Reading an antibody interface on a MarR-family regulator

The target, a MarR-family transcriptional regulator from Desulfovibrionaceae: MRDFDDVMPLFMTLGAVLTTFARIERRPVDFGLGVTLYPAEVHMLSALDLAGGAGVTGLAASCGVTKGAVSQMVKRLAAKGLVAREPDEPRGRVVLTPLGQAVSRAHFEFHKAHDREFLDYLRGLSEQDYAVCREMCRRMKAWMEAYPE

The starting antibody Fv: VH: DVQLQESGPSLVKPSQTLSLTCSVTGDSLTSDLWSWIRKFPGNRLEYMGFVTFEGTTYYNPSLKSRISITRDTSKNQYYLDLNSVTTEDTATYYCANEILGYWGQGTLVTVSA VL: DIVLTQSPATLSVTPGNSVSLSCRASQSVRKYLHWYQQKSHESPRLLIKYASTRHSGIPSRFSGSGSGTDFTLSINSVETEDFGMYFCQQSDELPVTFGGGTKLEIK

Predicted complex (target, then binder):
Amino acid sequence: MRDFDDVMPLFMTLGAVLTTFARIERRPVDFGLGVTLYPAEVHMLSALDLAGGAGVTGLAASCGVTKGAVSQMVKRLAAKGLVAREPDEPRGRVVLTPLGQAVSRAHFEFHKAHDREFLDYLRGLSEQDYAVCREMCRRMKAWMEAYPE
Amino acid sequence: DVQLQESGPSLVKPSQTLSLTCSVTGDSLTSDLWSWIRKFPGNRLEYMGFVTFEGTTYYNPSLKSRISITRDTSKNQYYLDLNSVTTEDTATYYCANEILGYWGQGTLVTVSA
Amino acid sequence: DIVLTQSPATLSVTPGNSVSLSCRASQSVRKYLHWYQQKSHESPRLLIKYASTRHSGIPSRFSGSGSGTDFTLSINSVETEDFGMYFCQQSDELPVTFGGGTKLEIK
Repeated sequence: MRDFDDVMPLFMTLGAVLTTFARIERRPVDFGLGVTLYPAEVHMLSALDLAGGAGVTGLAASCGVTKGAVSQMVKRLAAKGLVAREPDEPRGRVVLTPLGQAVSRAHFEFHKAHDREFLDYLRGLSEQDYAVCREMCRRMKAWMEAYPE
Repeated sequence: DVQLQESGPSLVKPSQTLSLTCSVTGDSLTSDLWSWIRKFPGNRLEYMGFVTFEGTTYYNPSLKSRISITRDTSKNQYYLDLNSVTTEDTATYYCANEILGYWGQGTLVTVSA
Repeated sequence: DIVLTQSPATLSVTPGNSVSLSCRASQSVRKYLHWYQQKSHESPRLLIKYASTRHSGIPSRFSGSGSGTDFTLSINSVETEDFGMYFCQQSDELPVTFGGGTKLEIK
């Protein structure tokens, strides 16, 4: 087993990453489509894009928020013409509109352009190393979700 | 269920403005993005644009500055204005939320002198 | 604009036989490709959404497949009510675009 002192620098780096991420997440973003969104809203659109649509329960789980918060955000995004609820789905499945897809695409293209060096590092990892990184992220997410409030 | 119905003139003279109304009825706020789509003779479909509940619009660049889409949320109606029409604008016009499968019945507009 | 090319332009079939209709996109539209049926004097009817998901109320004889640039609509055991126009539509990028259509007619 690795010594506790060997792990502490990684833990401190994680703290710095989270602090920096929170600072970035406070700012609204406009990707040139005449629609201004906060990062939480953009993240919901990205989650919908990756899943090809989702129910409120699934969105709450993937976004780490309550079903009530998801429902309110879906209503705001629908008013902006970014999402729609499918009426014939058992849970009122939420999908992106073409405008919502354009915003999600602009968001992904922004990150591909500005995060290229780090993304290329990840893409260059071996399958084994990448699997370790994914497992570590999964464990960190579970740890943070179980953290005492 | 959501239902859509187009209304407006069936004949418009060249150089005039084509104006149509879409009336939306039903118990759903499933989407606040409403589109206009037209079908030419010969079965070619063209997406014209949309308007959102909050008033954001998108217009197909192929229509340049000729198109205007507006809404009146108190009447639950959306409107299409197409300026400076020619005989090439003869088509069946639909209002739609096409990604959810809602289409009006369509209205044929003929542009003729 | 993303161009959707449908083939064949016309497909003649005897009821009871199965057919496949093709839609090719000029660039990847991922899975944001949808299929519509339009009969004479009717509005378009959504059949398949997101390449392969049947819309509510659509018979199981209709199925869709593909992703990226190449998509197929399959109709198993064509019925007389299936004759008409079929259009593909992409919603991955604005403006939304449609294919030129395939006419399915009785042989």

The site includes the target's helical Ala78 to Lys80, the strand and loop from Val83 to Asp88, the stretch from Val95 to Arg105, and Asp49. HC and LC mark the binder's heavy and light chains, each numbered sequentially. Every structure and binding outcome here is computed, not measured. Each candidate is compared with the parent, the best design so far.

Problem: In which direction does predicted affinity move with HC Thr52Asn, HC Phe53Tyr and LC Arg30Ser?

Solution: Sharply downward. In the parent, HC Thr52 rests against target Lys80 and Gly81, HC Phe53 covers Ala79, and LC Arg30 forms a salt bridge with Asp49. Serine cannot keep that bridge, but the candidate has no reliable pose, so we cannot assign blame.

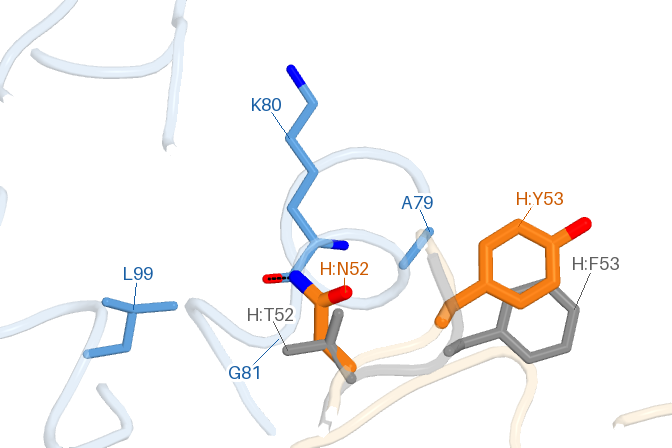
HC Thr52Asn and Phe53Tyr near target Ala79, Lys80 and Gly81, with old side chains gray, new ones orange and target residues blue. These views use one predicted model apiece and draw its polar contacts as dashes; the text counts only contacts that most of the models share.

Problem: How do HC Thr30Asp, Phe53Glu and Glu98Phe affect the computed favourability of binding?

Solution: It goes down. HC Phe98 gains packing on target Pro98, but position 30 loses Pro87, and contacts with target Ala84 and Val95 disappear elsewhere. HC Glu53 still meets Ala79, although a charge probably suits that methyl group less than a ring does.

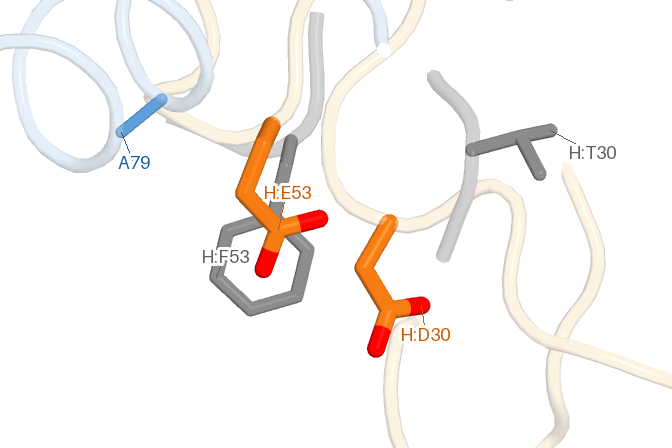
HC Thr30Asp and Phe53Glu near target Ala79, with the old binder laid onto the new pose.

Problem: Do HC Asp32Val, LC Tyr50Met and LC Leu94Val make the modelled binder stickier?

Solution: No, far less sticky. The original residues lie against target Ala78 and Ala79, Val95, and Pro98 and Leu99, respectively. Losing a ring and shortening a leucine may loosen the hydrophobic fit, but without a dependable pose this remains a guess.

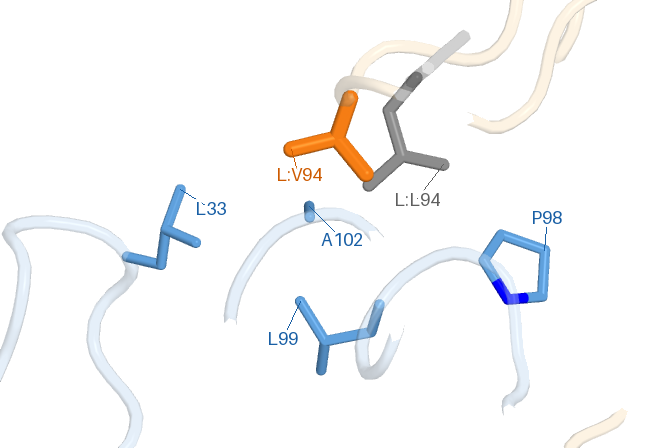
LC Leu94Val beside target Pro98, Leu99 and Ala102.

Problem: Characterise the predicted effect of HC Thr30Arg, Asp32Asn and Glu54Asp on binding.

Solution: Neutral, so the parent stays. HC Arg30 leaves target Pro87, and both it and HC Asn32 merely graze the Ala78 region, while LC Lys31 gains a hydrogen bond to the Asp49 backbone. HC Asp54 keeps glutamate's bond to Ala79, understandably, since it joins backbone to backbone.

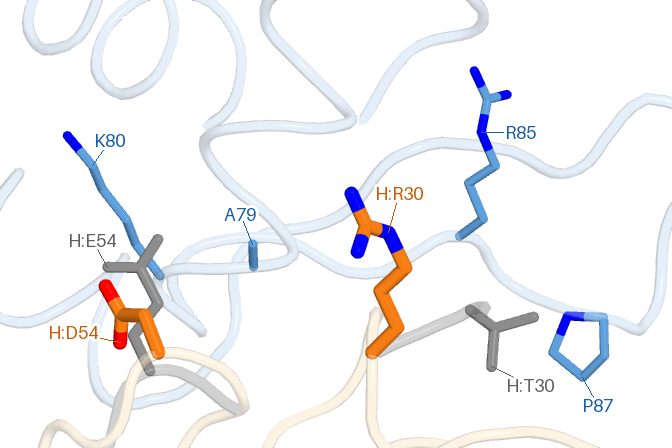
HC Glu54Asp and Thr30Arg with target Ala79, Lys80, Arg85 and Pro87.

Problem: Which way does predicted affinity go with HC Phe50Thr, HC Tyr102Leu and LC Leu94Thr?

Solution: Steeply downward. In the parent, HC Phe50 and LC Leu94 share target Leu99, Leu94 also touches Pro98, and HC Tyr102 lies on Pro87. Small, polar threonines plausibly cover this nonpolar surface poorly, though no trustworthy pose emerges to show it.

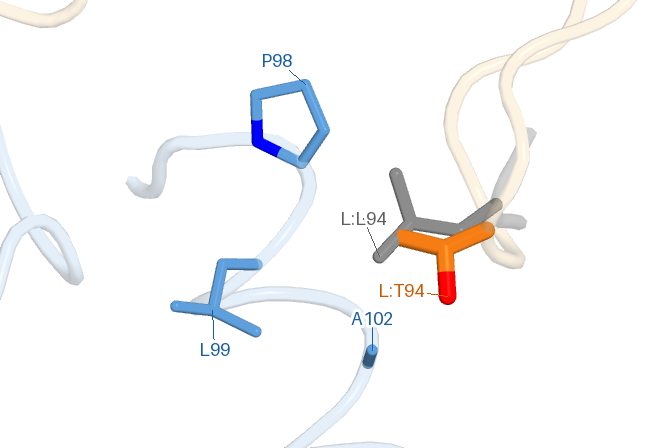
LC Leu94Thr beside target Pro98, Leu99 and Ala102.

Problem: What do HC Thr56Leu, LC Lys31Arg and LC Glu93Phe do to the computed favourability of binding?

Solution: It goes up, and this candidate becomes the parent. HC Leu56 reaches target Gly34, where threonine had no lasting contact. LC Phe93 lies against Arg105, which glutamate only brushed; aromatic rings pair well with arginine's flat, charged end. LC Asp92 gains a hydrogen bond to Gln101, while LC Arg31 holds nothing steadily. The added packing may explain the gain, but no swap earns credit alone.

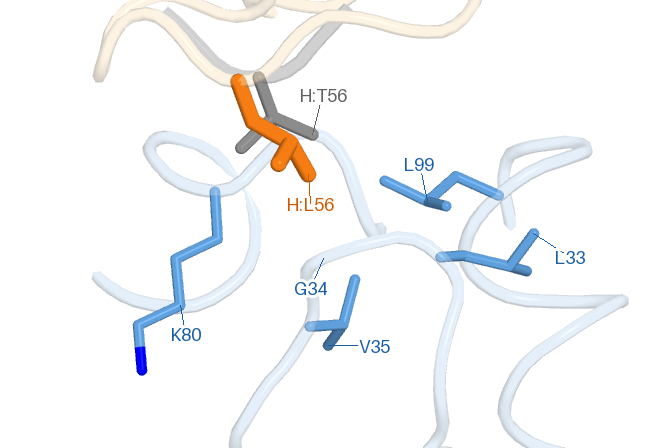
HC Thr56Leu near target Leu33, Gly34 and Val35.

Problem: Is the binder predicted to be stickier with HC Leu33Met?

Solution: No, less sticky. Leucine touches target Gly81 and Thr97, whereas methionine touches Thr97 and Pro98. HC Tyr58 picks up target Leu33, but LC Asp92 loses its bond to Gln101. The branched leucine may fit this spot better than a longer, flexible chain.

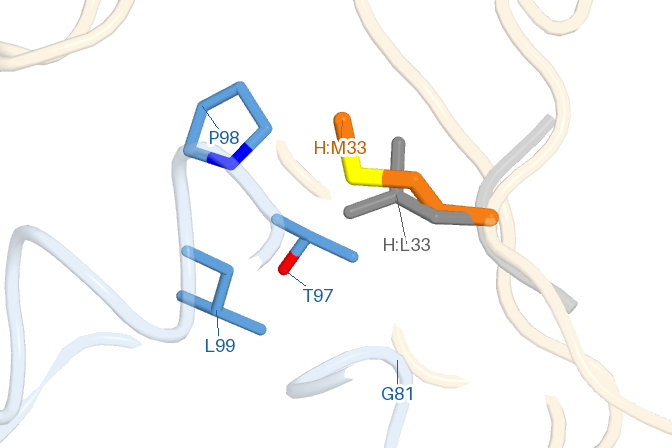
HC Leu33Met among target Gly81, Thr97, Pro98 and Leu99.

Problem: Describe the modelled effect of HC Asp32Gly on binding.

Solution: Favourable, and the swap is carried forward. In this parent, aspartate hardly touches target Ala78. Glycine makes backbone-to-backbone hydrogen bonds with Ala78 and Val83, and HC Thr30 forms one with Ala79. At target Gln101, a bond from LC Ser91 replaces those from LC Tyr32 and Asp92. Removing the side chain apparently lets the loop approach closely enough for main chains to pair.

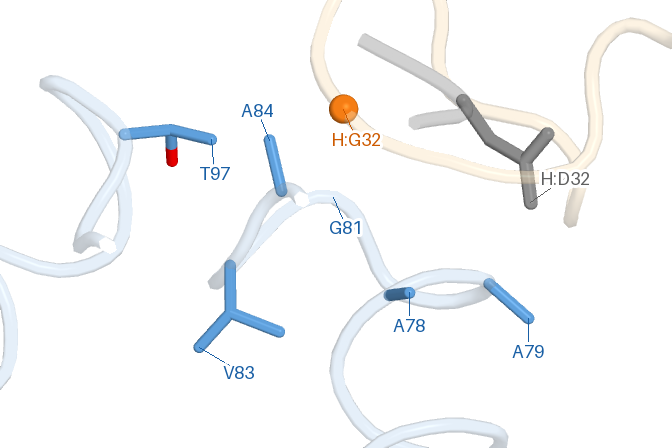
HC Asp32Gly near target Ala78, Ala79 and Val83.

Problem: Where does predicted affinity move with HC Phe50Thr, LC Tyr32Ile and LC Phe93Ile?

Solution: Far downward. HC Thr50 loses target Leu99. LC Ile32, lacking a hydroxyl, gives up tyrosine's hydrogen bond to Asp49 and only skims Gln101, while LC Ile93 scarcely reaches Arg105. The backbone bonds of HC Thr30 and Gly32 also vanish, suggesting that these rings together help seat the whole binder.

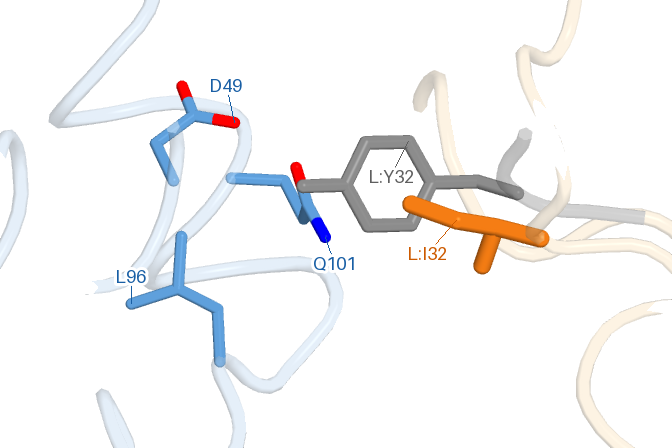
LC Tyr32Ile with target Asp49, Leu96 and Gln101.

Problem: How does LC Phe93Trp affect the computed favourability of binding?

Solution: It is essentially unaffected, and phenylalanine stays. Both rings lie against target Arg105, so the smaller aromatic face seems sufficient.

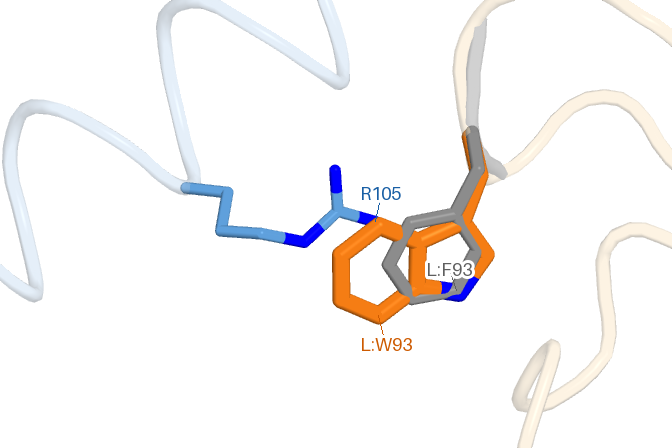
LC Phe93Trp against target Arg105.

Problem: Does LC Arg31Ser make the modelled binder stickier?

Solution: No, about equally sticky, and arginine remains. In the current parent it hydrogen-bonds to the backbone of target Asp49, while serine makes no lasting contact. That bond seems to add little, perhaps because it means pinning down a long, mobile side chain.

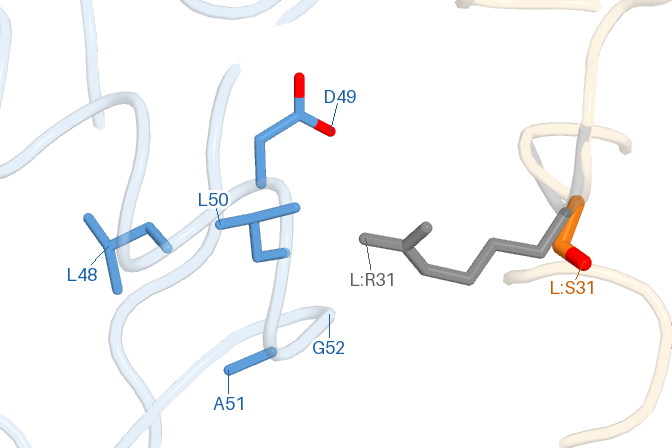
LC Arg31Ser beside target Leu48 to Gly52.

Problem: Characterise the predicted effect of HC Gly32Met on binding.

Solution: Unfavourable: binding suffers. The backbone bonds to target Ala78 and Val83 give way to a glancing touch on Ala78, and neighbouring HC Leu33 loses Pro98 and Leu99. Like aspartate before it, methionine probably holds the loop away from the target.

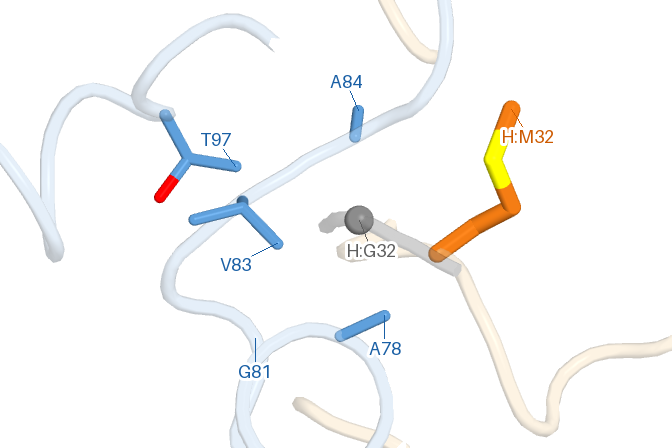
HC Gly32Met near target Ala78, Gly81 and Val83.

Problem: In which direction does predicted affinity move with HC Leu56Ile?

Solution: Nowhere to speak of, so leucine stays. Isoleucine trades contact with target Gly34 for Val35 and Lys80. This patch appears to accept either hydrophobic shape.

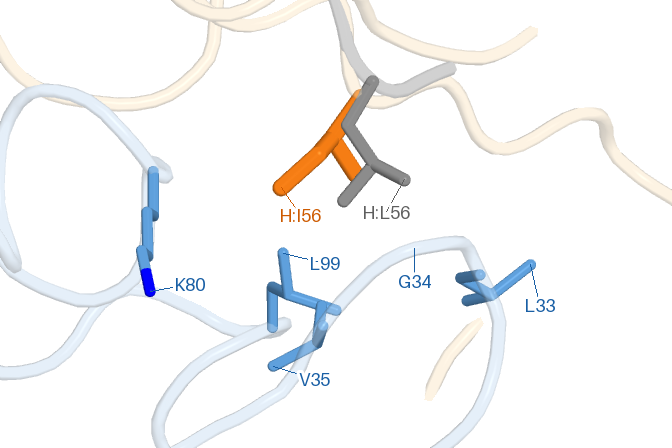
HC Leu56Ile near target Gly34, Val35 and Lys80.

Problem: What does HC Phe50Thr alone do to the computed favourability of binding?

Solution: It goes down. Threonine loses the ring's contact with target Leu99, HC Gly32 loses its bond to Ala78, and HC Leu56 leaves Gly34. The ring thus seems to support nearby contacts too. Both earlier candidates containing this swap fell further, so their other swaps probably contributed.

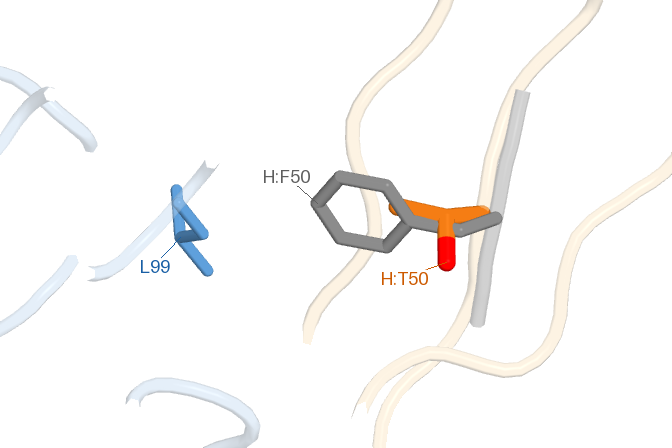
HC Phe50Thr facing target Leu99.

Problem: Is the binder predicted to be stickier with HC Ser31Asn?

Solution: Yes, stickier, and this is the new parent. Asparagine keeps serine's hydrogen bond to the backbone of target Arg85 and adds packing against Ala84 and Arg85. That extra reach evidently outweighs the loss of the bond between HC Gly32 and target Val83.

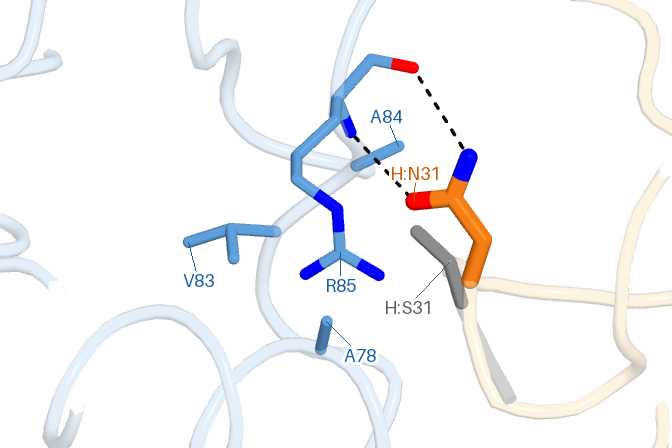
HC Ser31Asn beside target Val83, Ala84 and Arg85.

Problem: Describe the modelled effect of HC Tyr58Asp on binding.

Solution: Neutral, and tyrosine is kept. The ring only brushes target Leu33, and aspartate makes no steady contact, while LC Leu94 gains Ala102. A ring so loosely engaged presumably has little to lose.

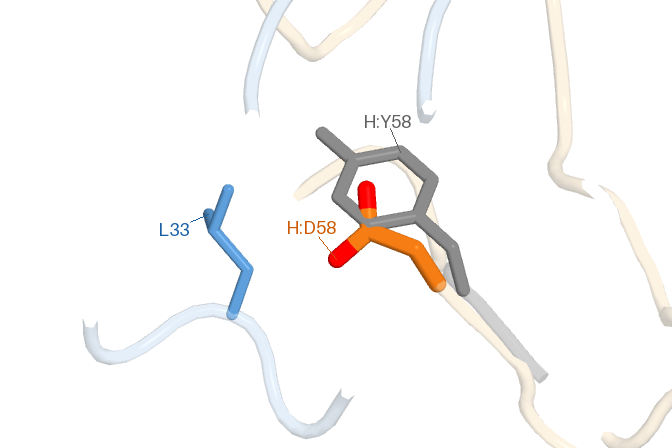
HC Tyr58Asp near target Leu33.

The best design overall carries HC Ser31Asn, Asp32Gly and Thr56Leu with LC Lys31Arg and Glu93Phe. It is predicted to bind far better than the start, with a confidently modelled interface.

Its sequence: VH: DVQLQESGPSLVKPSQTLSLTCSVTGDSLTNGLWSWIRKFPGNRLEYMGFVTFEGLTYYNPSLKSRISITRDTSKNQYYLDLNSVTTEDTATYYCANEILGYWGQGTLVTVSA VL: DIVLTQSPATLSVTPGNSVSLSCRASQSVRRYLHWYQQKSHESPRLLIKYASTRHSGIPSRFSGSGSGTDFTLSINSVETEDFGMYFCQQSDFLPVTFGGGTKLEIK

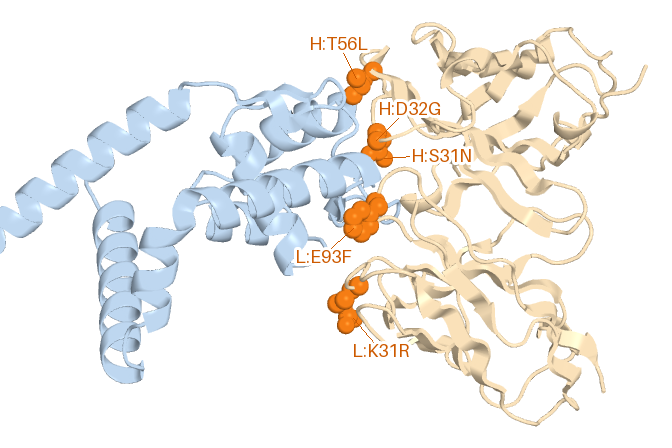
The final complex, with the target pale blue, the binder pale orange and side chains that differ from the start as orange spheres.

What does this target want? The predictions favour close backbone pairing at its Ala78 and Ala79, made by HC Gly32, Thr30 and Glu54. Glycine does best at HC 32, and asparagine at HC 31 both bonds to and packs against target Arg85. Around target Thr97 to Leu99 they favour nonpolar cover, particularly HC Phe50 and Leu33, accompanied by HC Ile99 and LC Leu94 and Val96.

At the edges, the favoured designs carry leucine or isoleucine at HC 56 and phenylalanine or tryptophan at LC 93, facing target Arg105. They also retain LC Tyr32 and Arg30 at target Asp49, and salt bridges from LC Asp92 to Arg105 and LC Lys49 to Glu86, though none of these is tested alone. LC 31 and HC 58 look tolerant. The predictions argue against bulk at HC 32, methionine at HC 33, a small polar residue at HC 50, and stripping several well-seated rings at once.